Design review of a minibinder against a DUF1364 domain-containing protein

The starting design was a helical minibinder of 94 residues, modelled with three of its helices lying against a DUF1364 domain-containing protein.

Target sequence: MSKSNKLRNSARGQECNIRIPSVCNFNPETTILAHVGSGAGWGGKSRDIEGSFCCSACHDAIDGRTRTPFTAIELKLWAKEGAERTREHWEQIGLIKVPA

Starting design: MTEAERILRVLRFSKSEEEMLAALKAILENLSLLENEEIVLAIFVAADPKRLKKYSEEFRNAVIELLRQTIENHSSERIRNLSRMMLKIAQAAQ

Predicted complex (target, then binder):
């Protein structure tokens, strides 16, 4: 089984982990695994593992398609928090593990 | 770890309404913490409309009071204006 495919599929039905104030739609039906890291990696596994569960509205905001009252730095920080929450979720359900 | 760092960790990463409410109450007991913009921004994330509808009235009241205190006392006009926006959103979620 591909680990990256399991990571992407795990986003289905999950709450958004980025949660931009005034922007997040909180609709788990729209949630995808968004790539919010800075890497342009070749391995889907490492790139997926840097991602965050992300609703459609937060995804549009981070990609710059919609305006928000927040700075680009604030949006990036919330995306990084979302990635951390997503990795914590994966650890808790056993999809990834902390190296010994 | 400072009190501010501990509160930020809870607001950003806790999955427990009880832990988050305790963090909000800690800010209410030491309002000088609201000058820290990161704490105010974390309150904004905690104040999402779905959470406010599902969580306790006590949680919602704590969020609303912290937003009011930020509007009244924060040194940054930008933060005061953002807090006014978030207060309207939080009040509409009732």
């Amino acid at each position: 089984m591909s680990k990256s495919n399991k990571l992407r599929n795990s986003a289905r039905g999950q709450e958004c982990n980025i949660r931009i104030p005034s922007v997040c739609n909180f609709n788990p039906e729209t949630t995808i695994l968004a790539h919010v890291g800075s890497g342009a990696g070749w391995g889907g596994k490492s790139r997926d593992i840097e991602g965050s569960f992300c609703c459609s509205a937060c995804h549009d905001a981070i990609d710059g398609r919609t305006r928000t009252p927040f700075t680009a730095i604030e949006l990036k920080l919330w995306a990084k928090e979302g990635a951390e929450r997503t990795r914590e979720h994966w650890e808790q359900i056993g999809l990834i593990k902390v190296p010994a | 770890m400072t009190e501010a760092e501990r509160i930020l960790r809870v607001l950003r990463f806790s999955k427990s309404e009880e832990e988050m409410l305790a963090a909000l109450k800690a800010i209410l007991e030491n309002l000088s913490l609201l000058e820290n913009e990161e704490i105010v921004l974390a309150i904004f994330v905690a104040a999402d409309p779905k959470r406010l509808k599902k969580y306790s009235e006590e949680f919602r009241n704590a969020v609303i009071e912290l937003l009011r205190q930020t509007i009244e006392n924060h040194s940054s006009e930008r933060i005061r204006n953002l807090s006014r926006m978030m207060l309207k959103i939080a009040q509409a979620a009732q």

Binder helix 1 met the target's E81, E84 and R85. Helix 4 covered target P21, E74 and W78, and the residues just after it reached target F26. Helix 7 ran along target P21, S22, P69, F70 and E74. All structures and outcomes here were computed, not measured, with each effect inferred by comparing predicted interfaces. Every mutant was built on the best design so far, called the template, and judged against it.

The first mutation, A42V, replaced a helix 4 alanine that had no consistent target contact. All told, the mutant was predicted to bind much more weakly. Valine made no consistent contact either, but the binder sat differently. Its branched side chain may have disturbed the binder's own packing.

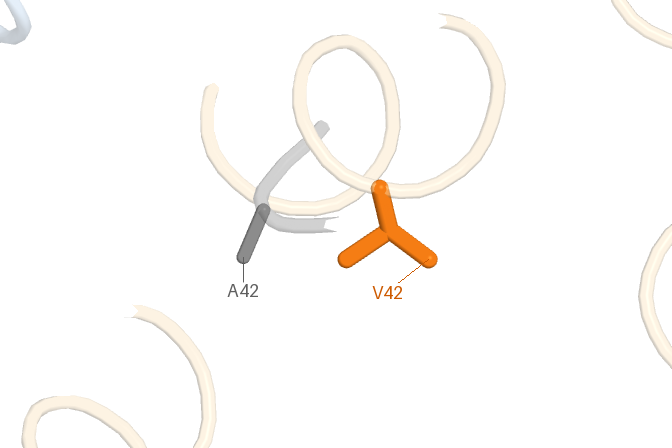
A42V, with no target residue near enough to draw; close-ups show the old side chain in gray, the new in orange and target residues in blue. Here and below, any dashes link polar atoms that lie close in one sampled model; only those that persist from model to model count as bonds in the text.

K15F changed a binder loop lysine that only grazed target Q92. Modelled binding was much looser. Phenylalanine found no lasting partner, and the contacts did not explain so large a loss.

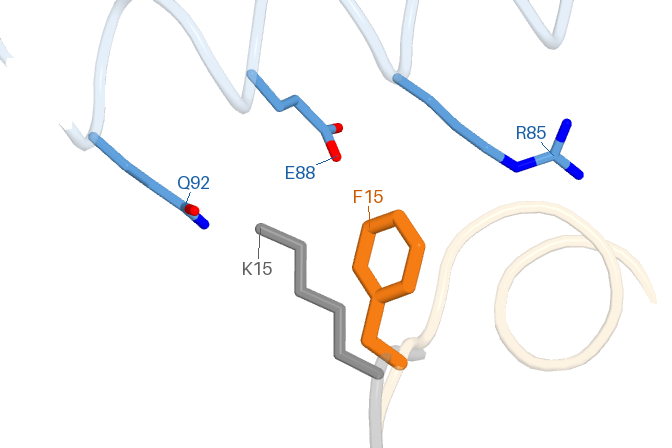
K15F with target R85, E88 and Q92.

R78M replaced the helix 7 arginine that formed a salt bridge with target E74. Against the target, this mutant performed far worse in the prediction. Methionine packed on target L77 instead and the binder shifted, with its L41 leaving target E74 and W78 for L77. Without a polar partner for E74, the binder had probably lost an anchor.

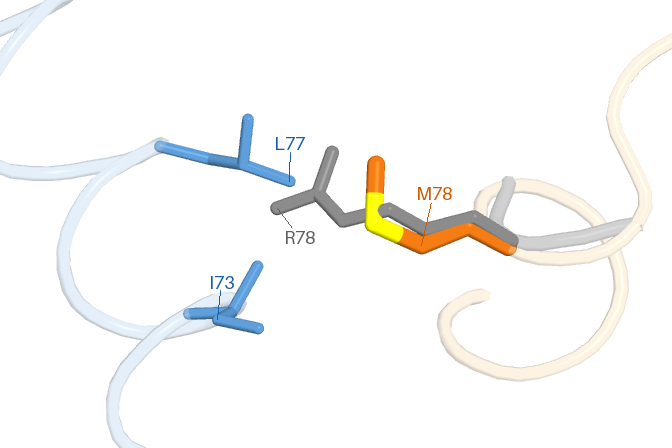
R78M with target I73 and L77, the old binder overlaid on the new pose.

R78H put histidine in place of the same salt-bridging arginine. What this did was boost predicted binding. Histidine hydrogen-bonded to target E74 and packed on both E74 and T71, while binder M85 gained contact with target F70. The compact ring seemed to combine a polar bond with a closer fit. R78H was carried forward.

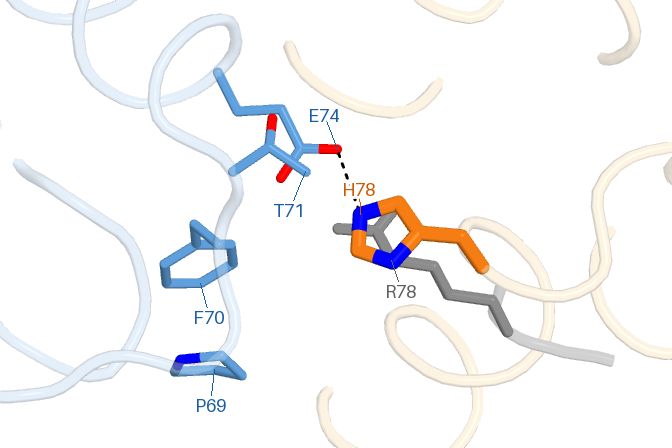
R78H with target P69, F70, T71 and E74.

D48V changed a binder loop aspartate resting against target F26. Binding was expected to be weaker than the template's. Valine still touched F26, but neighboring binder P49 no longer did, so the branched residue may have altered the loop's shape.

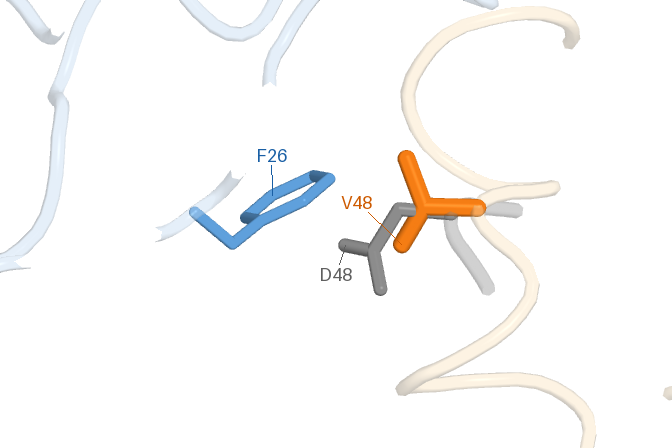
D48V with target F26.

L82F enlarged the helix 7 leucine packed on target P69 and F70. With it, the binder was predicted to be a far looser partner. No reliable pose emerged, which suggested that the space could not take a rigid aromatic ring.

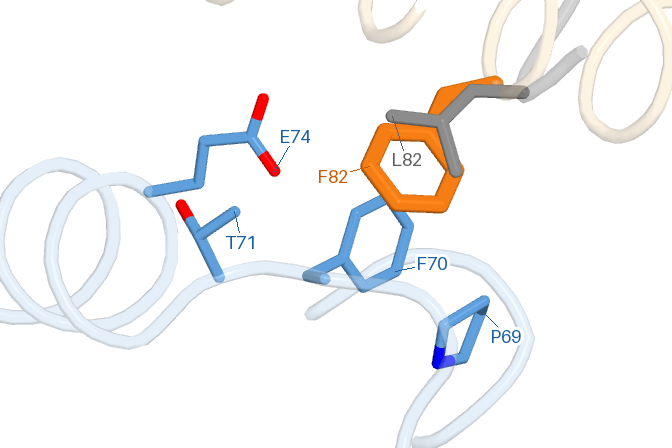
L82F with target P69, F70, T71 and E74.

R12K altered the helix 1 arginine that packed on target E81, formed a salt bridge with it and had a backbone hydrogen bond to target R85. Overall, predicted binding was about the same. Lysine kept the packing and hydrogen bond but not the salt bridge, while other contacts came and went. That bridge appeared dispensable, or its loss was offset. The template kept arginine.

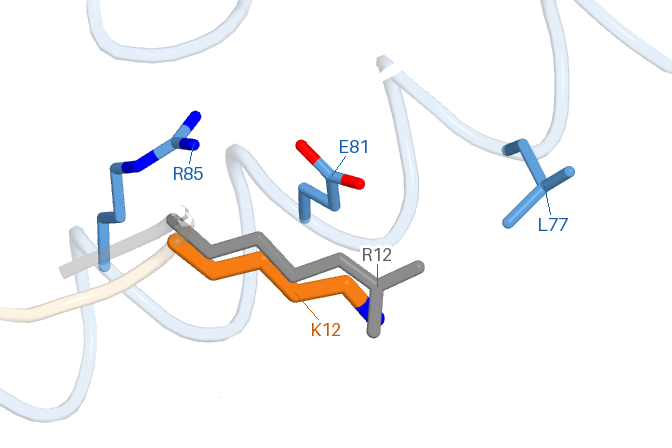
R12K with target L77, E81 and R85.

L41E placed an acid in helix 4, where leucine had packed on target E74 and W78. The mutant was computed to bind far more loosely. It had no dependable pose, probably because a carboxylate would be poorly solvated against tryptophan and repelled by E74.

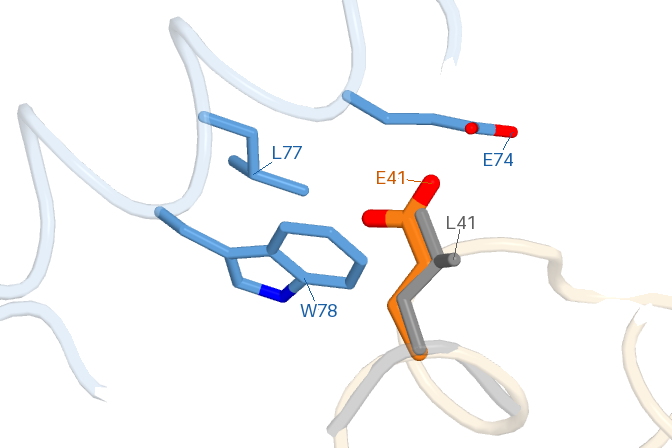
L41E with target E74, L77 and W78, the mutant overlaid on the earlier pose.

F13N replaced the helix 1 phenylalanine lying on target E84 and R85. In the model, it fared far worse than the template. Asparagine only brushed target E88. Charged residues also have hydrocarbon stems, and a small amide presumably could not cover them as the ring had.

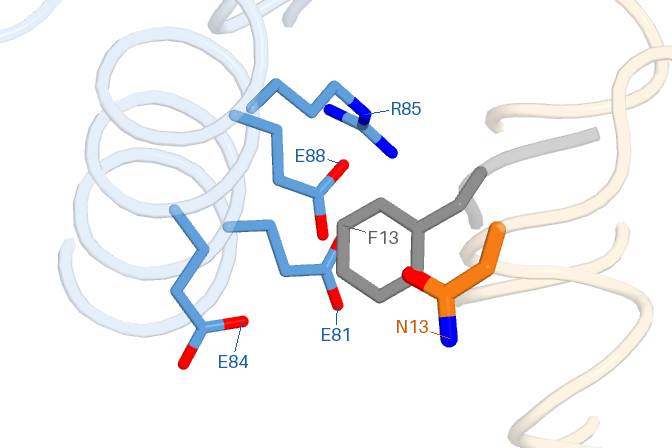
F13N with target E81, E84, R85 and E88.

M85V shortened the helix 7 methionine that touched target P69 and F70. The effect was a sharp drop in predicted binding. Valine made no sustained contact, so being hydrophobic was apparently not enough without the length to reach the target.

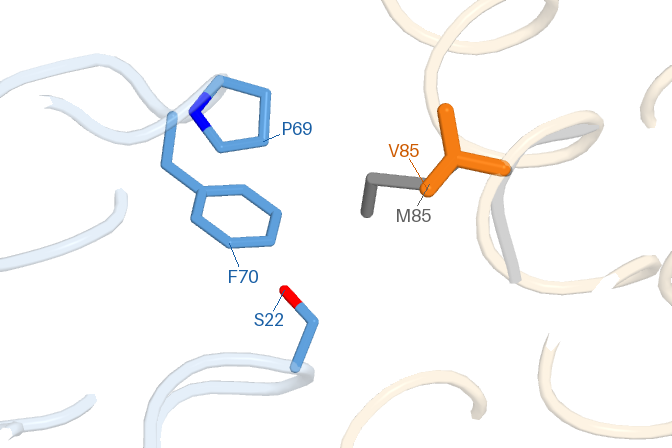
M85V with target S22, P69 and F70.

F13W offered a larger ring where the binder's phenylalanine met target E84 and R85. Expected binding was weaker than the template's. Tryptophan kept E84 but lost R85, suggesting that its shape fitted this surface less well.

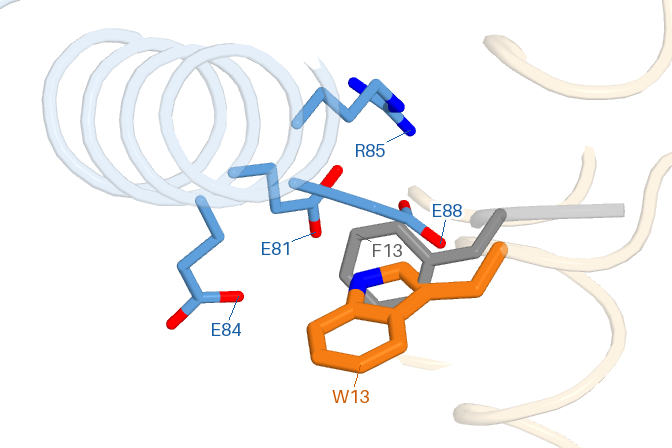
F13W with target E81, E84, R85 and E88.

H78L replaced the binder histidine that packed on target T71 and E74 and hydrogen-bonded to the latter. The target was predicted to find this a much looser partner. Leucine scarcely reached target E74 and L77, the pose moved, and helix 1 lost contacts with target E81, E84 and R85. As with methionine, the likely fault was having no hydrogen bond to offer E74.

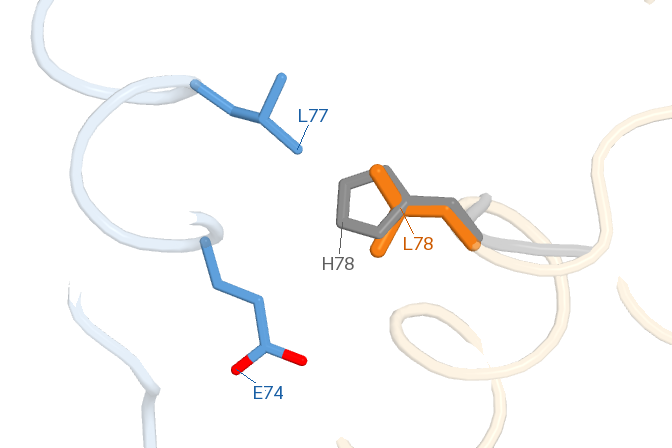
H78L with target E74 and L77, the old binder overlaid on the new pose.

F13R put a positive charge in place of the binder ring on target E84 and R85. On balance, modelled binding was weaker. Arginine only skimmed target E84 and E88 and formed no salt bridge. Despite the nearby acids, the site seemed to reward packing over charge.

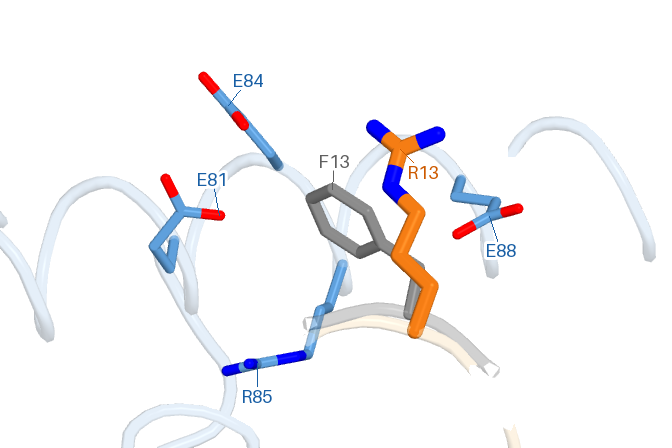
F13R with target E81, E84, R85 and E88.

M85F introduced a ring where the binder's methionine touched target P69 and F70. This mutant was predicted to bind more tightly. Phenylalanine packed on target S22 and P69, spanning two loops. Helix 4 also gained contacts, with binder E38 on target L77, F44 on target W78 and a backbone hydrogen bond from L41 to that tryptophan. Binder P49 and K50 lost contacts with target F26 and E15, respectively. The broad ring probably filled the gap and seated the binder better. M85F joined R78H in the template.

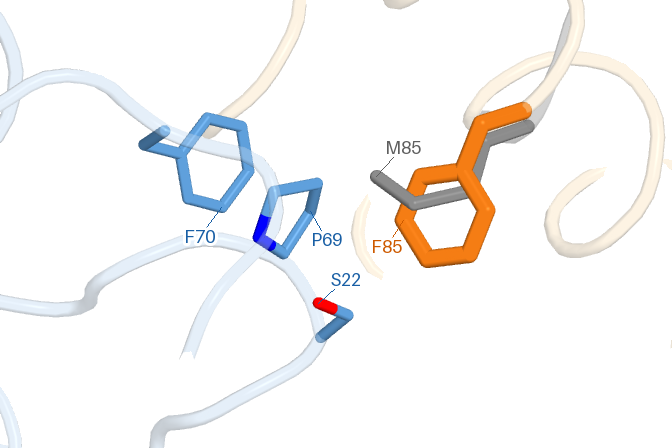
M85F with target S22, P69 and F70.

F85N swapped that binder ring, on target S22 and P69, for a small amide. Its predicted performance fell far below the template's. Asparagine held no contact, and the three helix 4 gains disappeared. Like valine, it was probably too short.

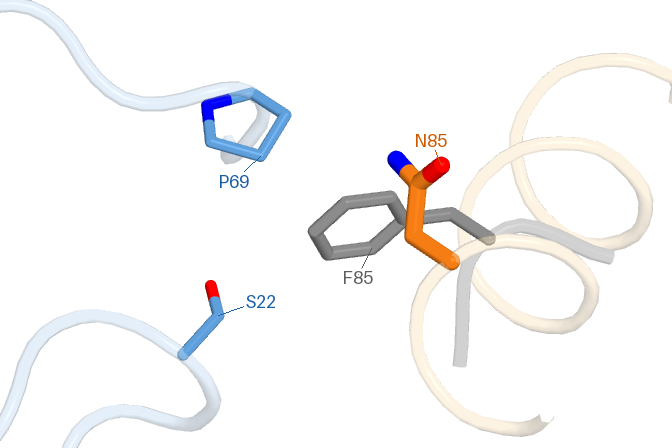
F85N with target S22 and P69.

E38Q neutralized the helix 4 glutamate resting on target L77. Doing so greatly reduced computed binding. Glutamine had no regular contact, and helix 1 rearranged, with binder R12 and F13 giving up contacts at target E81, E84 and R85 and meeting I18 and N17. The charge may have helped orient the binder, though one contact with leucine did not explain the effect.

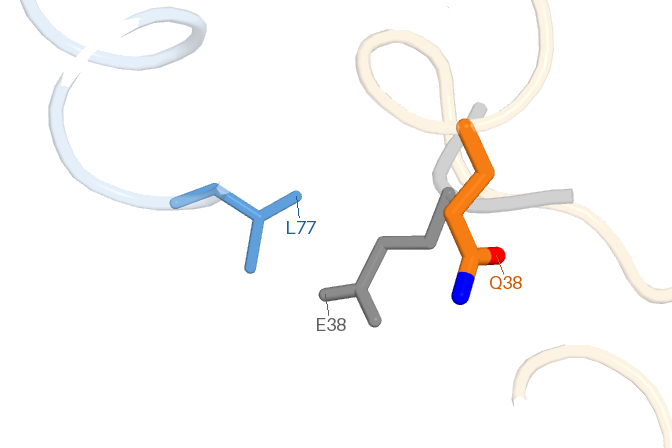
E38Q with target L77.

H78N substituted an amide for the binder histidine on target T71 and E74. Binding was expected to be weaker than the template's. Asparagine kept the hydrogen bond to E74 but lost the packing on both residues. The loss was milder than with leucine, consistent with the bond and the ring each contributing.

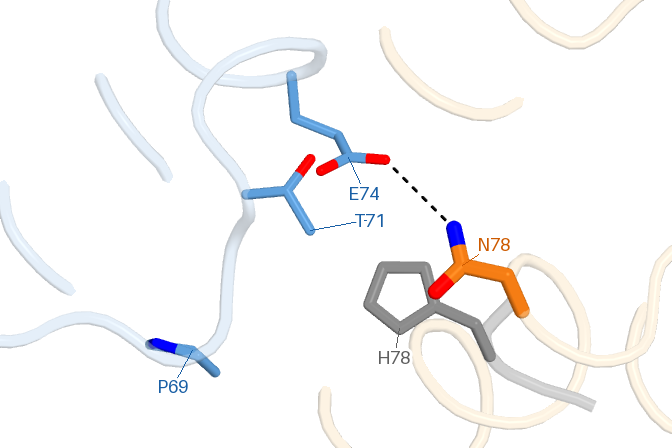
H78N with target P69, T71 and E74.

The best design carried R78H and M85F. It was predicted to bind far better than the start, with a confidently modelled interface.

Final design: MTEAERILRVLRFSKSEEEMLAALKAILENLSLLENEEIVLAIFVAADPKRLKKYSEEFRNAVIELLRQTIENHSSEHIRNLSRFMLKIAQAAQ

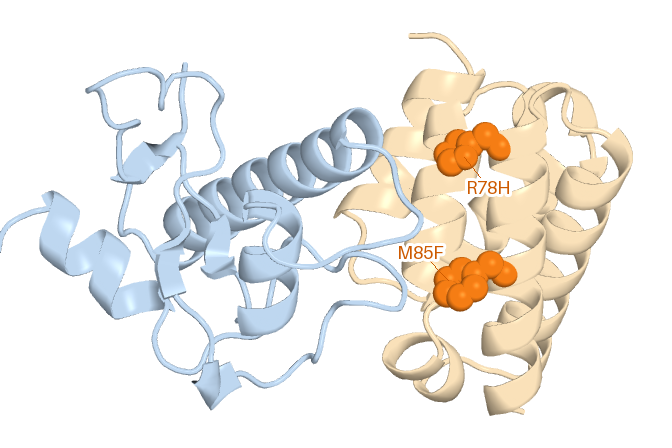
The final complex, with the target in pale blue, the binder in pale orange and the side chains that differ from the start as orange spheres.

The predictions favored a binder that offered target E74 a polar partner from position 78, ideally histidine, which also packed on target T71. Arginine and asparagine did less well there, and nonpolar residues did badly. Binder position 85 needed a large hydrophobic side chain reaching target P69, with phenylalanine the best tried. Leucine suited binder position 82 against target P69 and F70, and position 41 against target E74, L77 and W78. Phenylalanine suited position 13 over target E84 and R85. Binder F44, V45, M86 and I89 covered target P21 and S22 but were not varied.

The predictions also favored keeping binder K15, E38, A42 and D48, for less clear reasons, while position 12 accepted arginine or lysine. They argued against short side chains at binder positions 13 and 85, tryptophan or arginine at 13, phenylalanine at 82 and an acid at 41.